A nanobody against a DUF167 protein from Ferroplasma

The surface covered by this binder took in several target strands, a stretch of helix and neighbouring loops, mixing aromatic side chains with polar groups and exposed backbone. The target was a DUF167 domain-containing protein from Ferroplasma sp., and the binder was a 126-residue nanobody. All structures and binding effects here were model predictions, so experiments might show otherwise.

Target sequence: MANYINVHVHRGKSGISPGKEWYDVYTMEPFENNRANRDIINQLSKYFNIDYRSIEIARGPTSRKKVIKIND

Starting nanobody: QVQLQESGGGLVQAGGSLRLSCAASGGTSSIRRMAWFRQAPGKAREFAAGIIVGSGATDYEDSVKGRFTISRDNAKNTMYLQMNSLKPEDTAVYYCAATTSLGRRGYRSSDDFDYWGKGTQVTVSS

Here is the predicted structure of the unmutated complex.
Amino acid sequence: MANYINVHVHRGKSGISPGKEWYDVYTMEPFENNRANRDIINQLSKYFNIDYRSIEIARGPTSRKKVIKIND
Amino acid sequence: QVQLQESGGGLVQAGGSLRLSCAASGGTSSIRRMAWFRQAPGKAREFAAGIIVGSGATDYEDSVKGRFTISRDNAKNTMYLQMNSLKPEDTAVYYCAATTSLGRRGYRSSDDFDYWGKGTQVTVSS
């Protein structure tokens, strides 16, 4: 069963903070060569304790506001 | 069918402490998040603290941050809420809640939680 979650990406020290409509995800990684997106996926993997291969960006790969699909 | 049972509520003086427990039973392997909600007299039921079952990551409503600590014992399928420095404003019925959702309908919204305990009364006197 797939879960979809909303993420709002911010520049800052790595961390995840749940909000009312978004998980706010902070990254120091640059927004180039898919580095920020890889870091975001890795952080979500640790935060939910799920395999990173189950996590994909369903909407907004180049946007700070993303929809994440989790197949676990 | 997941079943949740709270315990540990009671009467305490301001500045005191209480520890709430929530025992989970039934089909608990699909639970992704658990939380404590509270309902003060004349108010809506509101999120207080939450925990991600797998990682143990926690989330606190601002008014309880630093005073309340949520935790979970995976072996016992039991969630706890340690409440320190209690204030009269903390007086409420405290509900244990659980969901299989990682939360698209609002990560602190009661509508996102599928299973609920009956609640335990916490009363903080001045």
């Amino acid at each position: 069963m797939a879960n979809y979650i909303n993420v709002h990406v911010h520049r800052g020290k790595s961390g995840i903070s749940p909000g009312k409509e978004w998980y706010d995800v902070y990254t120091m990684e640059p927004f180039e060569n898919n580095r920020a997106n890889r870091d975001i996926i890795n952080q979500l993997s640790k935060y939910f304790n799920i395999d990173y291969r189950s996590i994909e960006i369903a909407r907004g790969p180049t946007s700070r506001k993303k929809v994440i699909k989790i197949n676990d | 069918q997941v079943q949740l049972q709270e315990s540990g509520g009671g009467l305490v003086q301001a500045g005191g402490s209480l520890r709430l427990s929530c025992a989970a039973s039934g089909g608990t392997s699909s639970i992704r998040r658990m939380a404590w909600f509270r309902q003060a007299p004349g108010k809506a039921r509101e999120f207080a603290a939450g925990i991600i079952v797998g990682s143990g990551a926690t989330d606190y409503e601002d008014s309880v941050k630093g005073r309340f600590t949520i935790s979970r014992d995976n072996a016992k399928n039991t969630m706890y809420l340690q409440m320190n420095s209690l204030k009269p404003e903390d007086t409420a019925v405290y509900y244990c809640a659980a969901t299989t959702s990682l939360g698209r309908r609002g990560y602190r919204s009661s509508d996102d939680f599928d299973y609920w305990g009956k609640g335990t009364q916490v009363t903080v006197s001045s």

Numbering ran sequentially along each chain and followed no antibody scheme. Each design was made from the best one so far, the baseline, and compared with it. Edits always refer to the binder.

It seemed from the prediction that I52V, in CDR2, was inconsequential for binding. Ile52 lay against Tyr47 and Phe48 in the target helix, and valine reached both. A slightly shorter branched hydrocarbon apparently served this aromatic patch equally well. The baseline kept isoleucine.

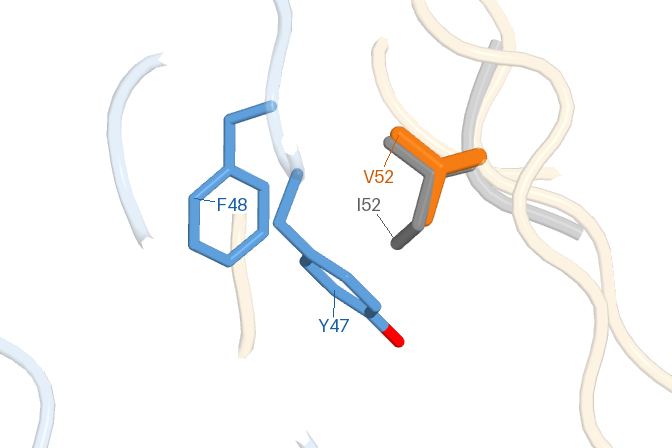
I52V beside target Tyr47 and Phe48, with the old side chain gray, the new one orange and target residues blue. In every panel, a dashed line is a polar contact in that particular model; a bond that most other predictions lack is treated as absent in the text.

Following R32N in CDR1 and Y107L in CDR3, the binder was predicted to bind far less tightly. Arg32 had formed a salt bridge with target Asp72, while Tyr107 had hydrogen bonded to the backbone of target Asn6 and Lys20 and rested against Glu21, Trp22 and Tyr23. Asparagine lacks the charge and leucine the ring and hydroxyl, so either could have mattered. The design could not be placed reliably and was dropped.

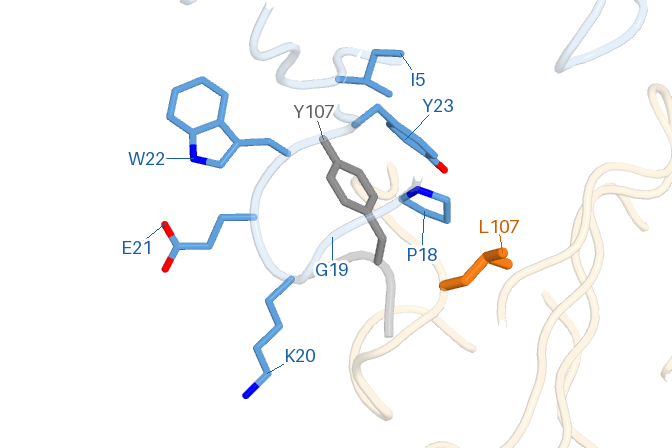
Y107L laid onto the earlier pose, near target Pro18 to Tyr23.

For Y107T, the predicted call was enhanced binding. Threonine gave up the bond to target Asn6 and the contact with Glu21, but kept Lys20, Trp22 and Tyr23 and hydrogen bonded to the backbone of Gly19. Binder Thr100 also gained a backbone bond to target Asn3. A compact side chain with a hydroxyl may have fitted this loop more comfortably. This design became the baseline.

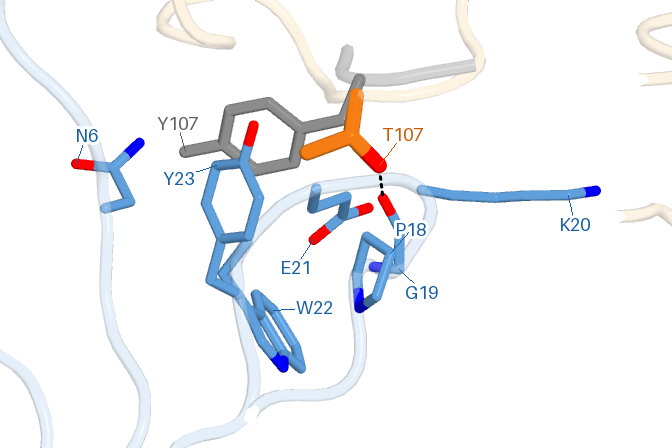
Y107T with target Asn6 and Pro18 to Tyr23.

With R32W in place, predicted binding fell sharply, and no dependable complex emerged. Tryptophan is bulky and neutral and could not reproduce the salt bridge to target Asp72, which suggested that the positive charge mattered. Arg32 stayed.

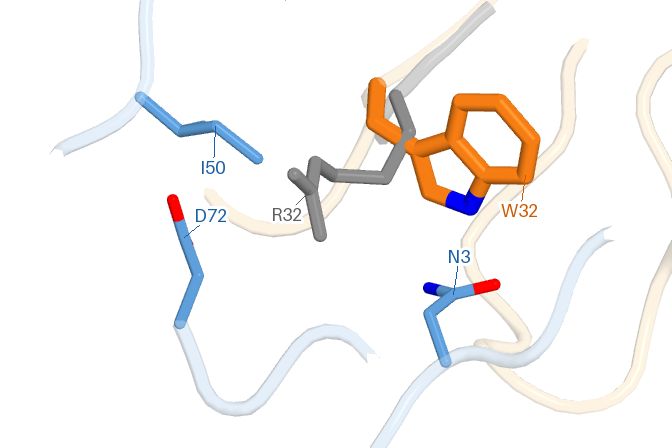
R32W laid onto the earlier pose, near target Asn3, Ile50 and Asp72.

Introducing L102E and R104L, both in CDR3, gave a large predicted decline. Leu102 had nestled against target Asn3, Phe48 and Ile70, with its backbone bonded to Asn3 and Tyr23, and Arg104 had leaned on target Tyr4. A carboxylate among hydrophobic residues was a plausible cause, but the new pose was uncertain and the edits could not be separated. Neither was kept.

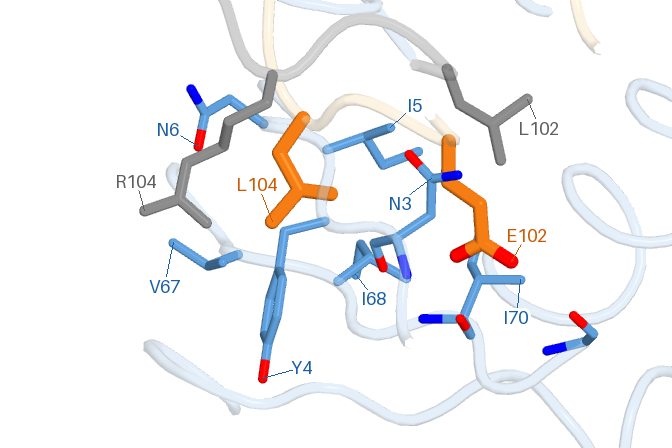
L102E and R104L laid onto the earlier pose, near target Asn3, Tyr4, Ile70 and Asp72.

T107D appeared strongly unfavorable to predicted binding, and left the binder without a trustworthy placement. Threonine had bonded to the backbone of target Gly19 and lain against Trp22 and Tyr23. Aspartate's charged end is costly to bury and cannot donate a hydrogen bond, which may explain the result. Thr107 remained.

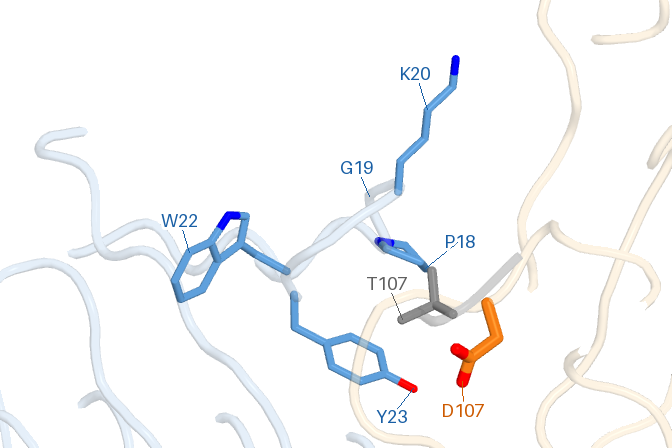
T107D near target Gly19, Lys20, Trp22 and Tyr23.

After D59E in CDR2, the binder was expected to bind less tightly. Both acidic side chains rested against target Pro18, so the contacts did not explain the loss. The baseline retained aspartate.

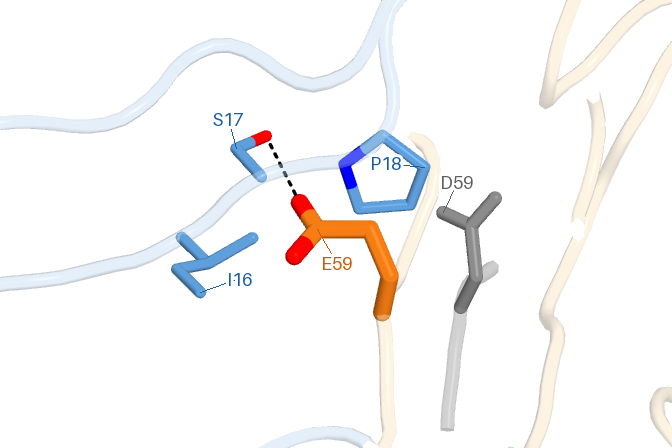
D59E beside target Ile16, Ser17 and Pro18.

The predicted call on L102Q was greatly reduced binding, with no credible pose. Glutamine put a polar amide where leucine had met target Phe48 and Ile70. Since this edit came alone and added no charge, it suggested that the site needed a largely hydrophobic occupant. It was discarded.

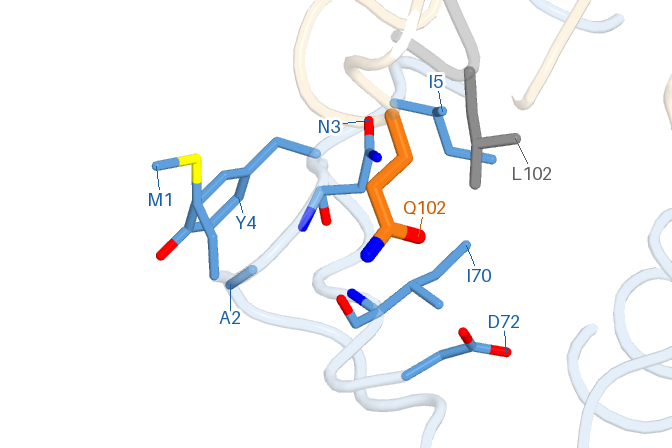
L102Q laid onto the earlier pose, near target Asn3, Ile5, Ile70 and Asp72.

With T107F, modelled binding dropped steeply and the pose became unreliable. Phenylalanine could not supply threonine's side-chain bond to target Gly19. Size alone was an unlikely explanation, because the starting design had accommodated tyrosine. The hydroxyl shared by tyrosine and threonine was a likelier factor, and threonine stayed.

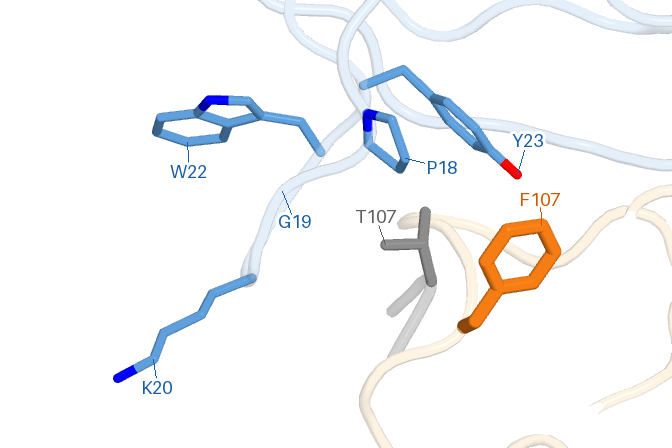
T107F near target Pro18, Gly19, Trp22 and Tyr23.

Introducing R32K and R33K in CDR1 brought a predicted decline. Lys32 preserved the salt bridge to target Asp72, and Lys33 grazed target Tyr23 as arginine had. Further away, binder Thr100 lost its bond to Asn3, and Thr107 its bonds to Gly19 and Lys20. Conserving charge was thus not enough, though neither edit could be singled out. Both were set aside.

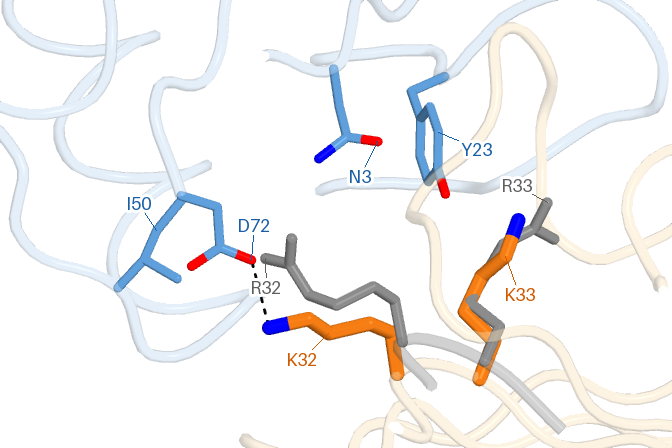
R32K and R33K with target Asn3, Tyr23, Ile50 and Asp72.

It seemed that R33N was unfavorable to predicted binding. Arg33 had only brushed target Tyr23, and asparagine made no lasting contact. Binder Gly103, Arg104 and Arg105 gained backbone bonds to target Tyr23, Asn6 and Glu21 respectively, while Ser55 lost touch with Phe48, Thr100 its bond to Asn3, and Thr107 its bond to Gly19. Position 33 may therefore have acted indirectly, by influencing neighbouring loops. The baseline was unchanged.

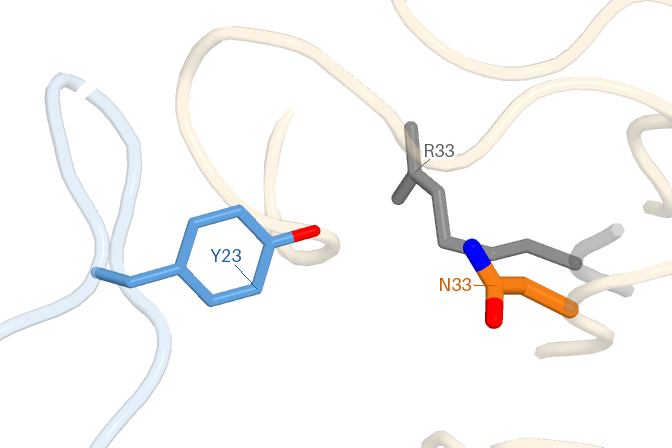
R33N near target Tyr23.

Following G103R in CDR3, the binder was predicted to bind much less tightly, in no well-defined pose. Glycine had skimmed target Tyr4, Ile5 and Glu21. Arginine may have lacked room, or the loop may have needed backbone angles that glycine adopts most easily. Gly103 was retained.

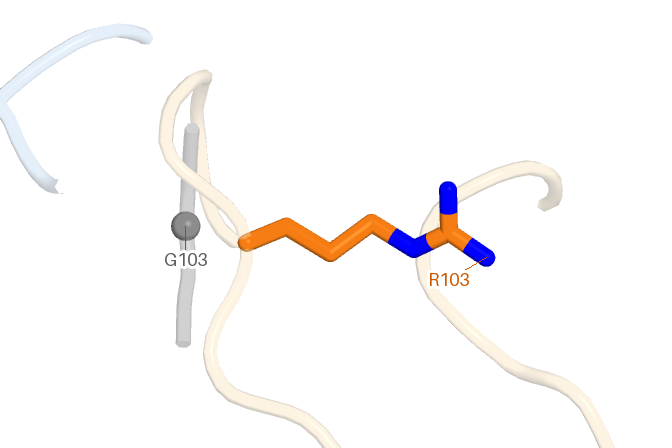
G103R, with no target residue close enough to be drawn.

For L102Y, the predicted call was greatly enhanced binding. Tyrosine kept leucine's backbone bonds and its contacts with target Asn3, Phe48 and Ile70, and also reached Asp72, touching it and forming a hydrogen bond. The ring probably satisfied the hydrophobic part of the site while the hydroxyl met its acidic edge. This became the new baseline.

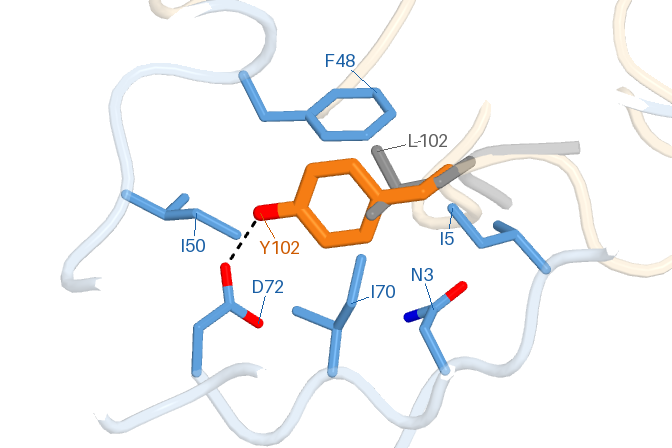
L102Y among target Asn3, Phe48, Ile50, Ile70 and Asp72.

With T107Y and R108G together in CDR3, predicted binding fell a long way. The restored tyrosine lay against target Pro18 without threonine's hydrogen bonds. Arg108 had covered target Gly19 and Lys20 and bonded to the Lys20 backbone, whereas glycine merely brushed Gly19. Binder Arg104 and Arg105 gained contacts with Asn6 and Glu21, but Thr100 lost its bond to Asn3. A weaker hold on the target loop probably contributed, and the pair was rejected.

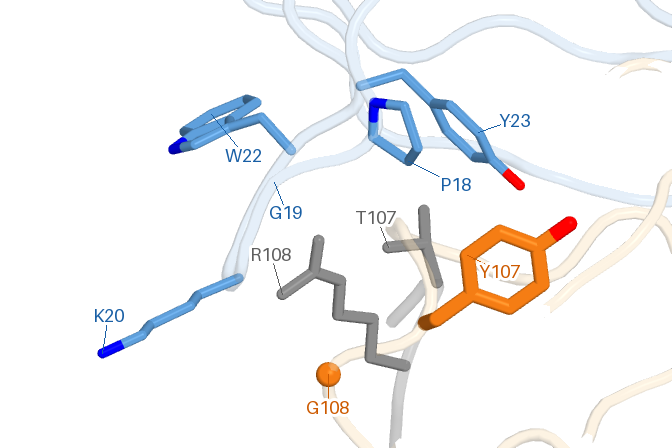
T107Y and R108G near target Pro18, Gly19 and Lys20.

Introducing Y102W produced a large predicted decline. Tryptophan kept most of tyrosine's contacts, including a hydrogen bond to target Asp72, and added Ile50. However, binder Thr100 lost its bond to Asn3 and Thr107 its bond to Lys20. The larger ring may have displaced the rest of CDR3, although the contacts hardly accounted for so large a loss. Tyr102 stayed.

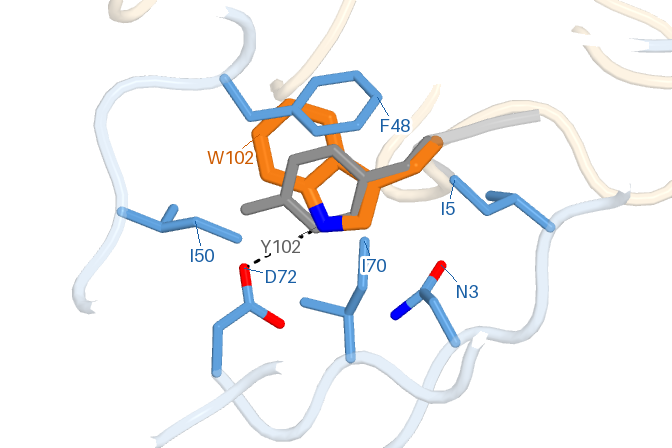
Y102W among target Asn3, Phe48, Ile50, Ile70 and Asp72.

A57N in CDR2, combined with Y102D, seemed highly unfavorable to predicted binding, and the complex could not be modelled with confidence. Ala57 had sat against target Tyr47, where asparagine was larger and more polar. Asp102 removed the ring from Phe48 and Ile70 and risked repelling target Asp72. That fitted earlier results at 102, but the blame could not be divided. Neither edit was carried forward.

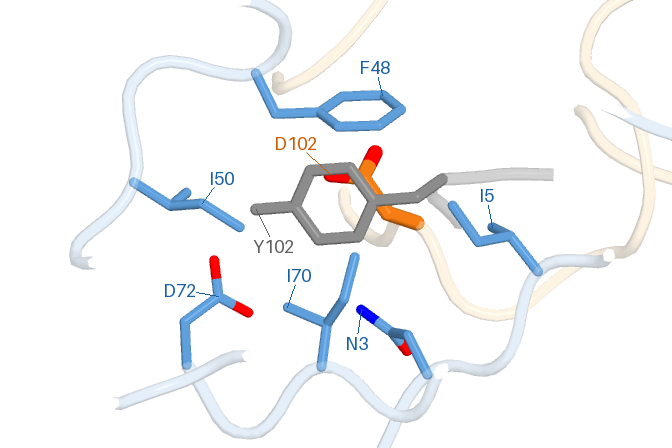
Y102D near target Phe48, Ile70 and Asp72.

After I52W, the binder was expected to bind far less tightly, and its placement was doubtful. Isoleucine and valine had both fitted against target Tyr47 and Phe48, so tryptophan was probably too large for the space. Ile52 remained.

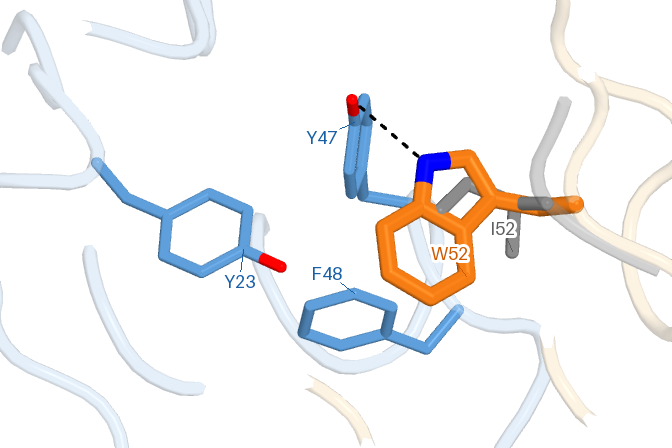
I52W beside target Tyr23, Tyr47 and Phe48.

The predicted call on R33I with S101T, in CDR1 and CDR3, was enhanced binding. Ile33 still only grazed target Tyr23, and Thr101 brushed target Asn3 where serine had hydrogen bonded to it. Binder Tyr102 gained contact with Ile50, and Arg104 and Arg105 paired with the backbone of Asn6 and Glu21, while Thr100 and Thr107 lost their hydrogen bonds. The branched side chains may have reseated CDR3, but R33N had made some of the same exchanges and fared worse, so the contacts left the gain unexplained. Both edits entered the baseline.

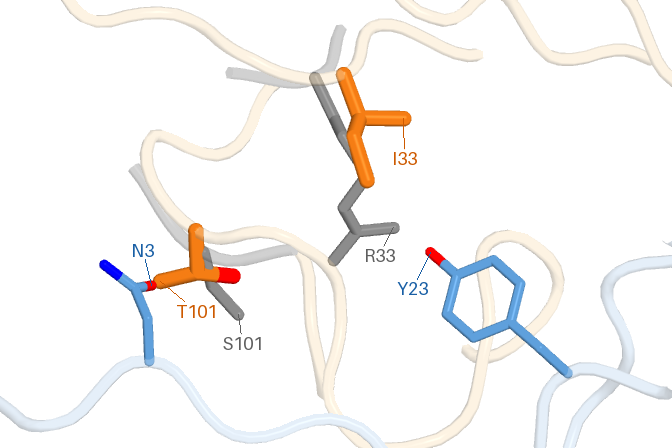
R33I and S101T near target Asn3 and Tyr23.

With T101G and R104W in place, predicted binding fell. Glycine, like threonine, lightly touched target Asn3. Trp104 kept arginine's contact with target Tyr4 and its backbone bond to Asn6, and spread over Ile5 and Asn6. Added flexibility or lost charge may have outweighed the broader contact, and the baseline stood.

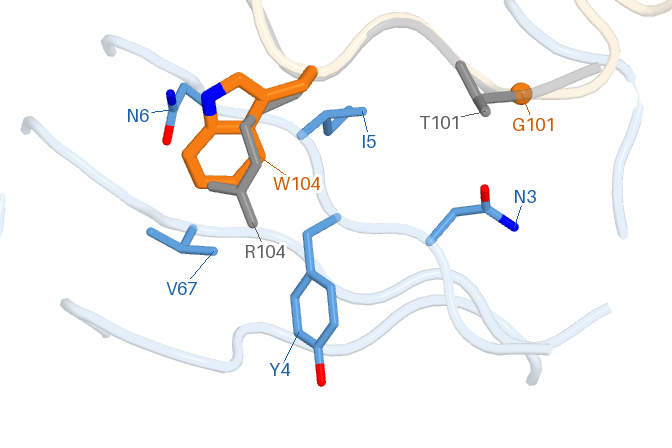
T101G and R104W beside target Asn3, Tyr4, Ile5 and Asn6.

The best design overall carried R33I, S101T, L102Y and Y107T. It had a confidently modelled interface and was predicted to bind far better than the start.

Final sequence: QVQLQESGGGLVQAGGSLRLSCAASGGTSSIRIMAWFRQAPGKAREFAAGIIVGSGATDYEDSVKGRFTISRDNAKNTMYLQMNSLKPEDTAVYYCAATTTYGRRGTRSSDDFDYWGKGTQVTVSS

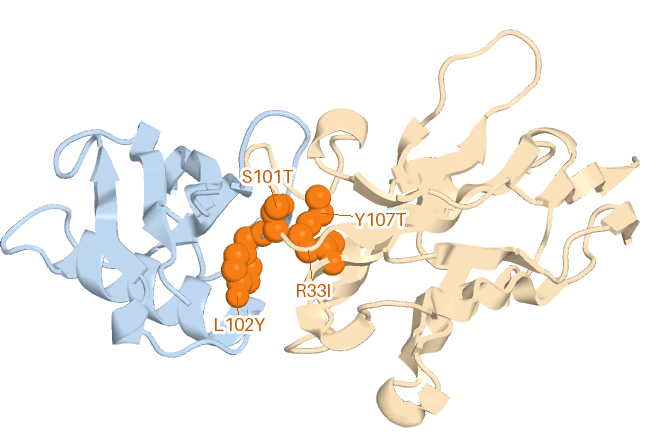
The final complex, with the target pale blue, the binder pale orange and side chains differing from the start as orange spheres.

Taken together, the predictions favored tyrosine at binder position 102, with its ring against target Phe48, Ile50 and Ile70 and a hydrogen bond to Asp72. They favored arginine at 32 opposite that same aspartate, a modest branched hydrocarbon at 52 against Tyr47 and Phe48, and aspartate over glutamate at 59 beside Pro18. In CDR3 they preferred glycine at 103 and threonine at 107, with the backbone of Arg104, Arg105 and Arg108 bonded to target Asn6, Glu21 and Trp22, and Gly19 respectively. Ile33 and Thr101 were supported only as a pair.

The predictions disfavored tryptophan at 32, 52 and 102, glutamine and probably acids at 102, arginine at 103, asparagine at 33, and aspartate or phenylalanine at 107. Overall, they favored side chains sized to their sites and suited to the local polarity over simply adding contact surface.